# A nanobody against FlgA, mutation by mutation

The starting design is a 115-residue nanobody modelled against the flagellar basal body P-ring formation chaperone FlgA of Brevundimonas sp., possibly one domain of it.

Target: GMSARRALRAGQAISLRDLTTPVVIARNDMVEVLYQDNGIELTITGRAQRQAAVGEVVQVMNLQSNRTIEAVAVAPGRALAGPAALAMRTP

Starting nanobody: QVQLVESGGALVQPGGSLRLSCAASGFTDPIYLMRWYRQAPGKEREWVAGMFVYSGKTSYEDSVKGRFTISRDDARNTVYLQMNSLKPEDTAVYYCNVISYRSYWGQGTQVTVSS

A model of the two together, with the target as the first chain:
Amino acid sequence: GMSARRALRAGQAISLRDLTTPVVIARNDMVEVLYQDNGIELTITGRAQRQAAVGEVVQVMNLQSNRTIEAVAVAPGRALAGPAALAMRTP
Amino acid sequence: QVQLVESGGALVQPGGSLRLSCAASGFTDPIYLMRWYRQAPGKEREWVAGMFVYSGKTSYEDSVKGRFTISRDDARNTVYLQMNSLKPEDTAVYYCNVISYRSYWGQGTQVTVSS
């Protein structure tokens, strides 16, 4: 289906896709990540290490440092990081 | 120009209900998340509930699941927090938070749950 994690039944993908949250970040997409932690707020830009639907965790690699940060996908090209963002992730 | 105005905070007895409102105005960029936070005296501000605007999905902190409901009135650009079965530990200033291209915060509204 629209996510690699559900590639199990290609012939049946149409009904599962009708019920799934939209994928908004593709692997290698440039993603803007807003990090928030109790009064600290900053934005980083990085490259998504996997695809993600809204609410799913995606690792985003900071292009300058090559370090990754966990973020939660919220919209096309956009993710949120920090403790409260992780609490909102879907299982 | 961006404004978030919370209202609905009050003094209520345990077991009671309140509905908080957050009126959002002045946004010219897309809104991605609408959230409620709270801060009790002497504690750090904590996330309570949130809504992913793009999908409509909601999420809740464990202690409020089943008691609190976040919702949105698309026509009025207003976010609500319906709080049922209130407990003394829910006493806090409640803040509206909106994520667009950056984070925006309201002024807070006081909720007090006391006998």

Numbering runs sequentially along each chain, and residues belong to the nanobody unless marked as the target's. In CDR2, F52 rests on a largely nonpolar patch of target V54, G55, V72, V74 and M88, with Y54 and S55 alongside. In CDR1, Y32 and L33 also meet target V74, while L33, R35 and framework W47 gather around target M88. CDR3 hydrogen-bonds to target Q36 and E41 through S103.

All structures and effects on binding here are computed predictions, not measurements. Each candidate is made from, and compared with, the baseline, the best design so far.

## 1. S55T and K57R

S55 lies against target V54, while K57 only grazes target T21 and T90. The candidate ranks better and becomes the baseline. T55 reaches target P22 as well as V54, and R57 hydrogen-bonds to the backbone of target M88. Threonine's extra methyl, arginine's hydrogen-bond donors or both may be responsible.

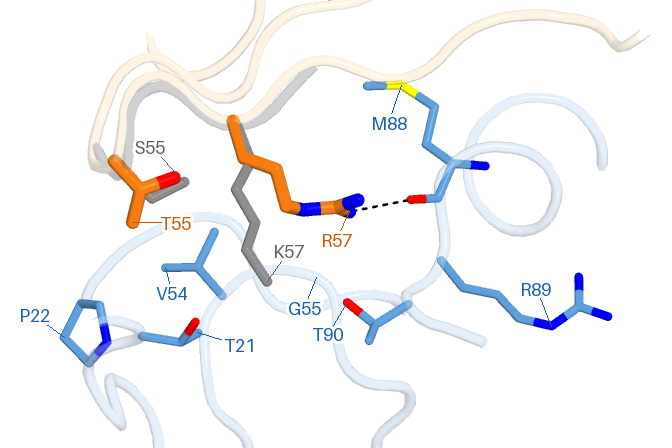
K57R and S55T near target P22, V54 and M88, with old side chains gray, new ones orange and target residues blue. The close-ups each come from a single predicted structure, whose polar contacts are dashed; only those that persist from model to model count as bonds in the text.

## 2. Y54I and S103I

Y54 covers target P22, V24, V54 and P76; S103 hydrogen-bonds to target Q36 and, through the backbone, E41. Predicted binding is stronger, and both mutations are carried forward.

I54 settles against target V54 and A75, and I103 against target L34, Q36 and E41. Y101 gains a backbone hydrogen bond to target R78, and W105 bonds to target E41. Meanwhile Y32 loses a hydrogen bond to target R78, and L33 leaves target V74 and L80. Branched hydrocarbon plausibly suits these partly nonpolar surfaces, though neither mutation can be credited alone.

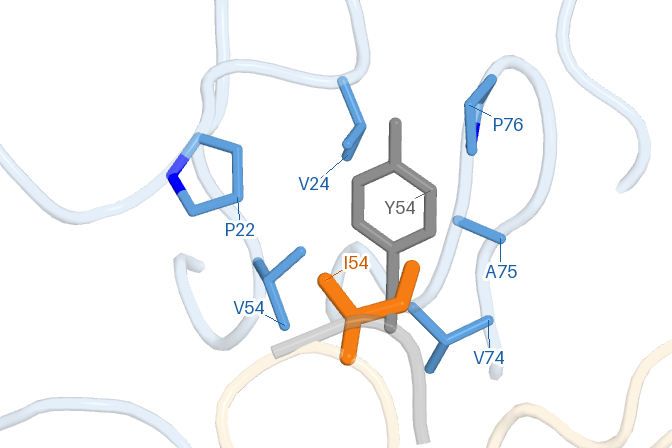
Y54I near target P22, V54, A75 and P76.

## 3. I54Y and T55S

These mutations restore the starting residues where I54 meets target V54 and A75, and T55 meets target P22 and V54. Computed binding goes down sharply, so the baseline stays. Y54 returns to target P22, V24 and P76, S55 keeps threonine's partners, and Y101 loses its bond to target R78. The bulky ring is the likelier cause, but it is not tested alone.

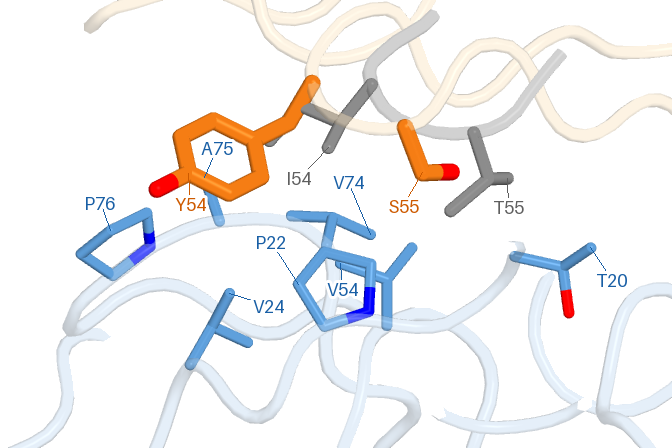
I54Y and T55S near target P22, V24, V54 and P76.

## 4. R57L and Y101F

R57 hydrogen-bonds to the backbone of target M88 and R89, and Y101 has a backbone bond to target R78. The pair ranks worse and is set aside. L57 merely brushes target T90, and F101 skims target L34 and R78. Leucine's side chain cannot hydrogen-bond, but the lost bonds need not be the cause, and the two effects remain entangled.

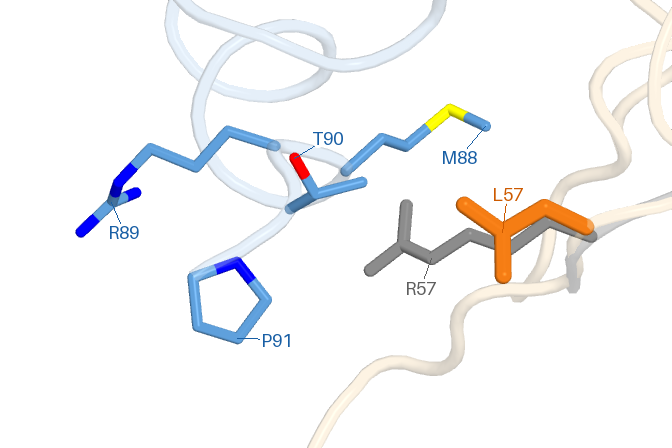
R57L near target M88, R89 and T90.

## 5. S59N and S100R

S59 has only glancing contact with target M88, while S100 makes a backbone hydrogen bond to target R78. Together the mutations are predicted to be very harmful, and neither is kept. N59 leans on target M88, but R100 finds no steady partner. R57 and Y101 lose bonds to target M88 and R78, respectively, and Y37 leaves target A84. Such scattered losses suggest that one or both larger side chains disturb the overall seating.

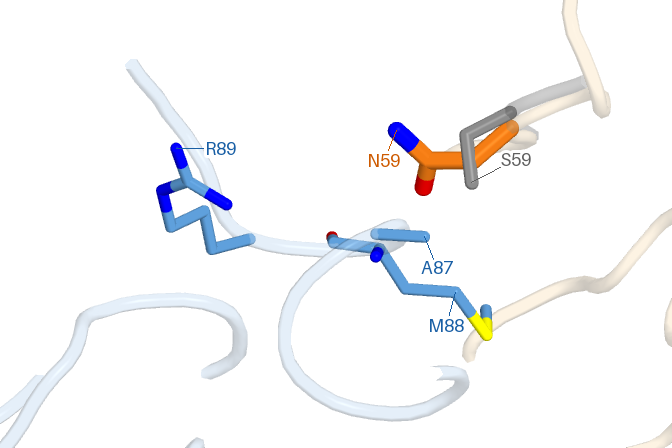
S59N near target A87, M88 and R89.

## 6. L33P

L33 in CDR1 sits against target M88. With proline here, predicted binding is much weaker, and leucine stays. P33 touches target V74 instead. Proline has less reach, lacks a backbone NH and restricts the chain, so it probably costs both packing and loop shape.

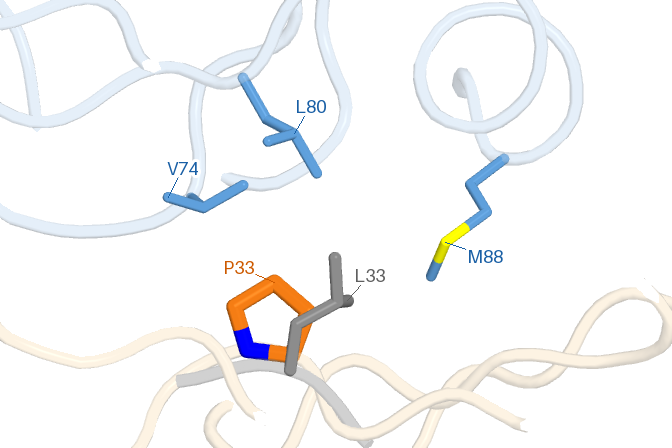
L33P near target V74, L80 and M88.

## 7. G50R

G50 in CDR2 scarcely reaches target M88. The candidate ranks worse and is dropped. The nanobody adopts a different pose, in which R50 makes only faint contact with target M88, R89 and T90. The original arrangement probably lacks room for a long, charged side chain.

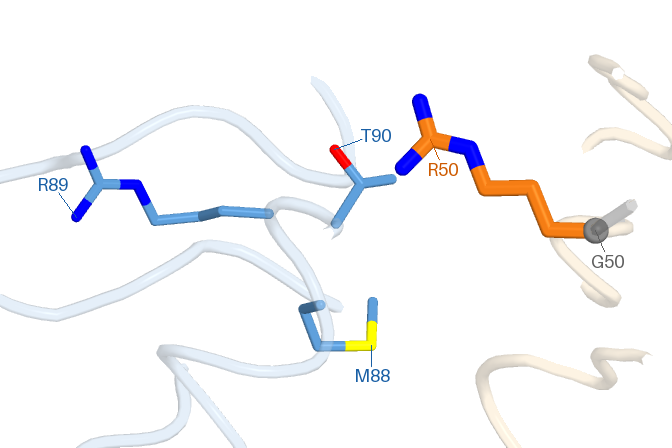
G50R near target M88, R89 and T90, with the old binder laid onto the new pose.

## 8. L33F and R35S

L33 and R35 both press on target M88, and R35 also hydrogen-bonds to target Q36. Computed binding goes down steeply, leaving the baseline in place. The candidate cannot be placed reliably, so its contacts are unknown. Phenylalanine may crowd the site, serine may be too short to replace arginine, or both.

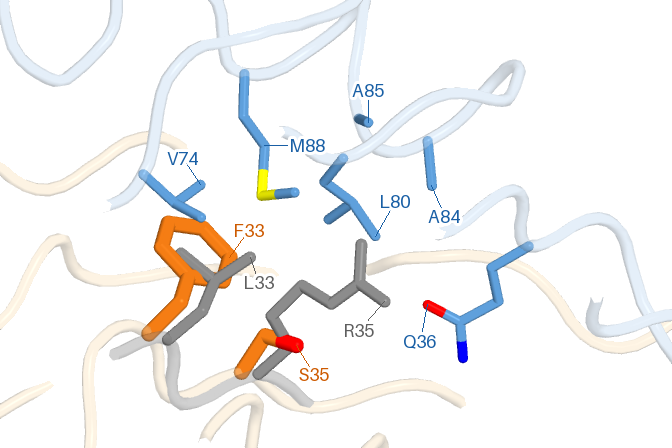
L33F and R35S near target Q36, L80 and M88.

## 9. Y32L and N97A

Y32 lies across target V74, A75 and R78, whereas N97 in CDR3 has no lasting target contact. This candidate ranks far worse and is discarded. No dependable pose emerges. Leucine may fit the surface poorly, or N97 may support CDR3 from within; the pair cannot distinguish these possibilities.

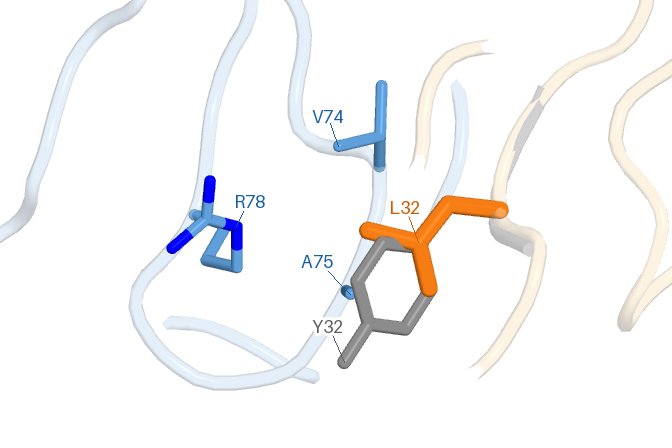
Y32L near target V74, A75 and R78, with the variant laid onto the earlier pose.

## 10. F52A

F52 spans target V54, G55, V72, V74 and M88. Trimming it to alanine is predicted to be very harmful, so the ring stays. Without it, the nanobody's placement becomes uncertain. A methyl group cannot cover so broad a nonpolar patch, and this single mutation suggests that F52 is an anchor.

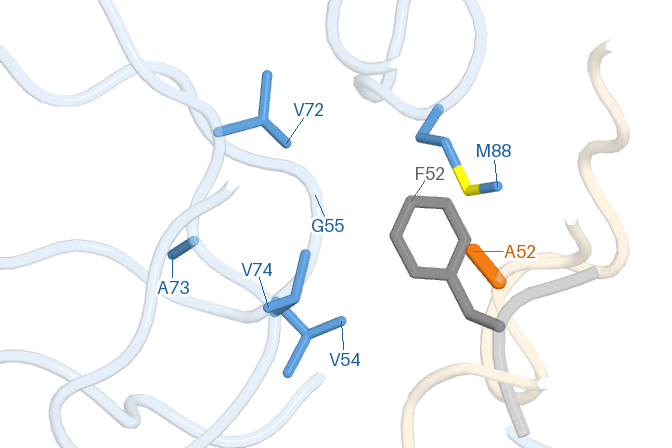
F52A near target V54, V72, V74 and M88.

## 11. S100A

S100 in CDR3 engages target R78 through a backbone hydrogen bond. The mutation is predicted to be harmless but brings no gain, and the baseline is unchanged. A100 keeps the bond, and S59 now rests on target M88. The serine hydroxyl appears dispensable, as expected for a main-chain interaction.

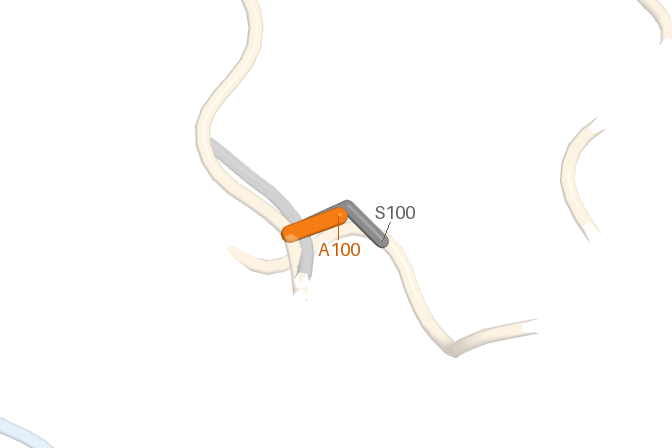
S100A, with no target residue close enough to be drawn.

## 12. F52Q and I54V

F52 covers the patch around target V72 and V74, and nearby I54 meets target V54 and A75. Predicted binding is far weaker, and neither mutation is retained. There is no trustworthy pose to inspect. Polar glutamine seems a poor match for the nonpolar patch, though shortening I54 may also contribute.

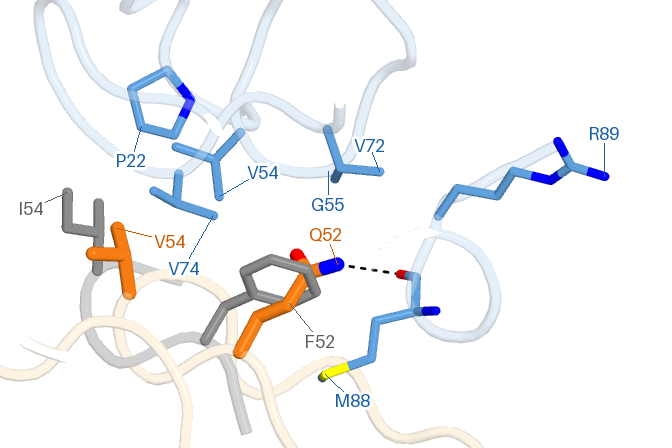
F52Q and I54V near target V54, V72, V74 and M88.

## 13. I103N

I103 in CDR3 lies along target L34, Q36 and E41. Computed binding goes down, so isoleucine remains. N103 still touches target L34 and hydrogen-bonds to target E41, but W105 loses its own bond to that glutamate. Y32 also leaves target V74, and Y37 leaves target A84. The new polar contact apparently does not repay the lost packing.

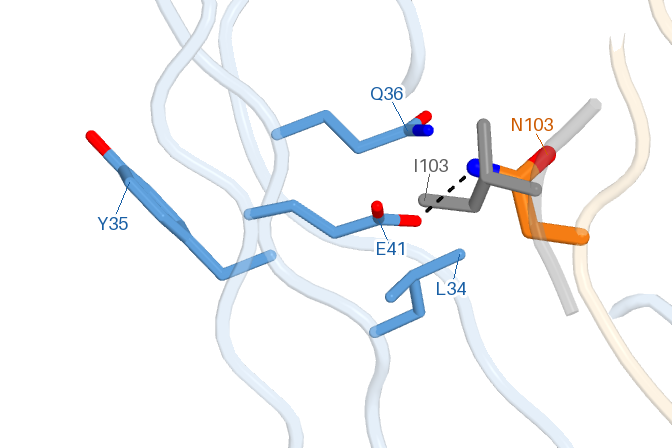
I103N near target L34, Q36 and E41.

## 14. Y32M and R57N

Y32 rests on target V74, A75 and R78, and R57 bonds to the backbone of target M88 and R89. The candidate ranks about the same and is not adopted. M32 keeps tyrosine's partners, N57 just grazes target T21, and L33 regains target V74. Flexible methionine seems able to stand in for the ring, and the arginine's bonds are either dispensable or offset by other contacts.

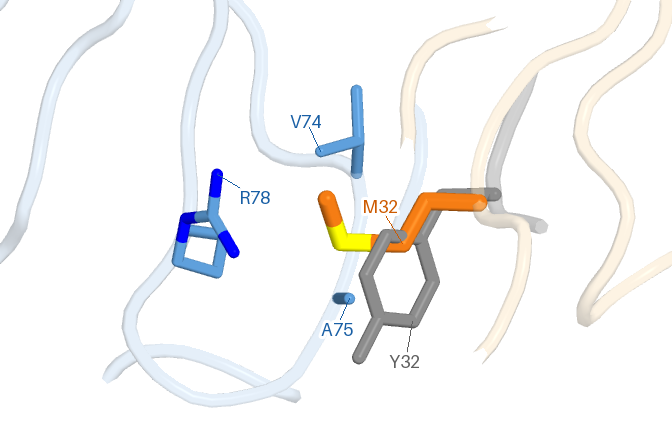
Y32M near target V74, A75 and R78.

## 15. Y101S

Y101 in CDR3 makes a backbone hydrogen bond to target R78. Serine is predicted to be helpful, and this candidate becomes the baseline. S101 only brushes target L34 and R78, while S59 closes onto target M88. That contact also appears in candidates that do not improve, so the contacts do not explain the gain.

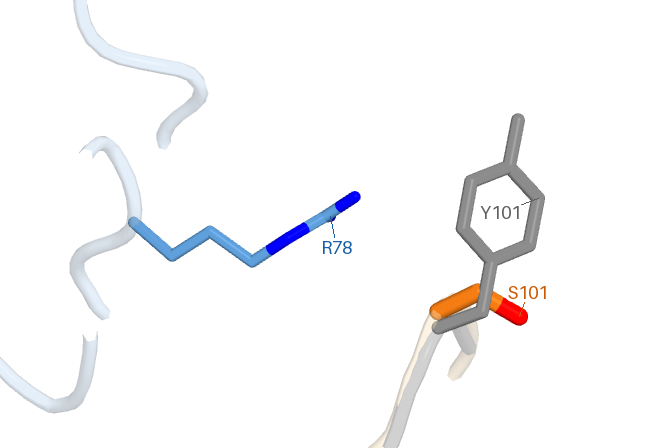
Y101S near target R78.

## 16. I54G and T55S

I54 contacts target V54 and A75, and T55 contacts target P22 and V54. The pair ranks far worse, and the baseline holds. Neither new residue keeps a steady target contact. F52 loses target V72, Y32 shifts from target R78 to P76, and W105 loses its bond to target E41. New contacts from E44 to target N38 and S101 to target R78 do not compensate. Smaller side chains and glycine's flexibility probably loosen CDR2.

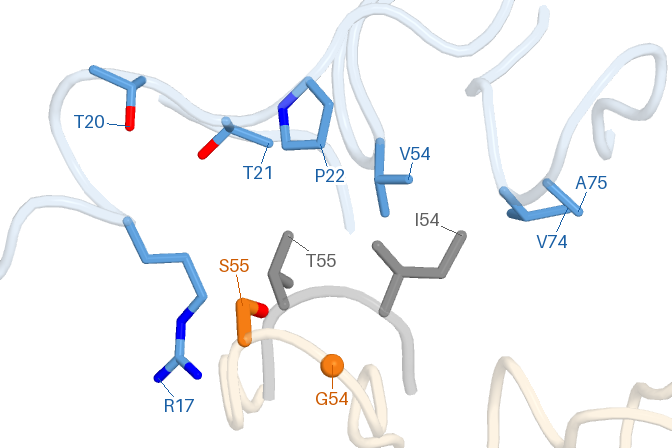
I54G and T55S near target P22, V54 and A75.

## 17. F52M and S59E

F52 occupies its nonpolar patch and shares target M88 with S59. Predicted binding is much weaker, and the mutations are dropped. The pose is too uncertain to yield contacts. Methionine may lack the flat surface needed, or glutamate may bring charge too near nonpolar atoms; neither effect is isolated.

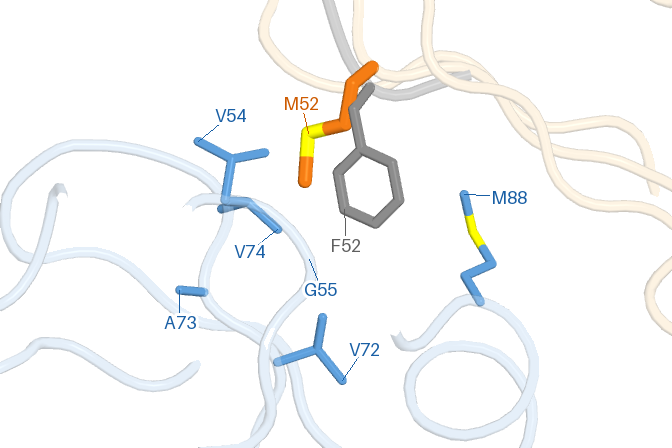
F52M near target V54, V72, V74 and M88, with the variant laid onto the earlier pose.

## What FlgA asks of a binder

The overall best is candidate 15, which carries Y54I, S55T, K57R, Y101S and S103I. It ranks far better than the start, with a confidently predicted interface.

Final nanobody: QVQLVESGGALVQPGGSLRLSCAASGFTDPIYLMRWYRQAPGKEREWVAGMFVITGRTSYEDSVKGRFTISRDDARNTVYLQMNSLKPEDTAVYYCNVISSRIYWGQGTQVTVSS

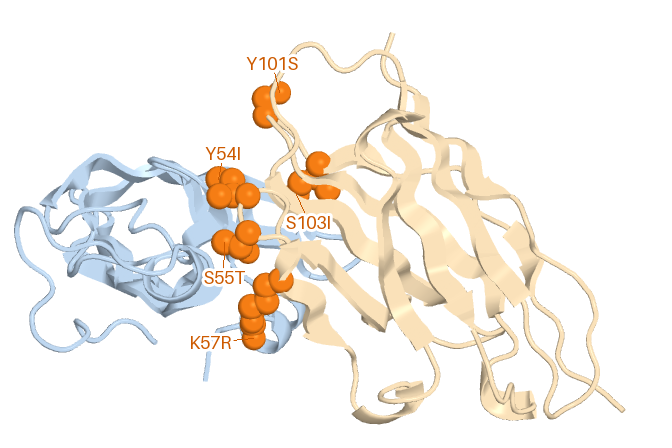
The whole final complex, with the target pale blue, the binder pale orange and side chains that differ from the start as orange spheres.

The predictions favor nonpolar cover for target V54, V72, V74 and M88. Phenylalanine at 52 is central, with L33, R35 and W47 also surrounding target M88. Beside it, they favor the compact, branched pair I54 and T55 over the bulkier or smaller combinations tried.

At target L34, Q36 and E41, they favor hydrophobic isoleucine at 103, with hydrogen bonds supplied by R35, Y37 and W105. Position 32 appears to accept tyrosine or methionine against target V74, A75 and R78. Arginine at 57 reaches the target backbone but may be replaceable. Small residues suit positions 100 and 101: serine or alanine at the first, and serine over tyrosine at the second.

The predictions argue against removing the ring at 52, or placing proline at 33, arginine at 50 or asparagine at 103. They also disfavor L33F with R35S, Y32L with N97A, R57L with Y101F and S59N with S100R, though these warnings apply only to the pairs.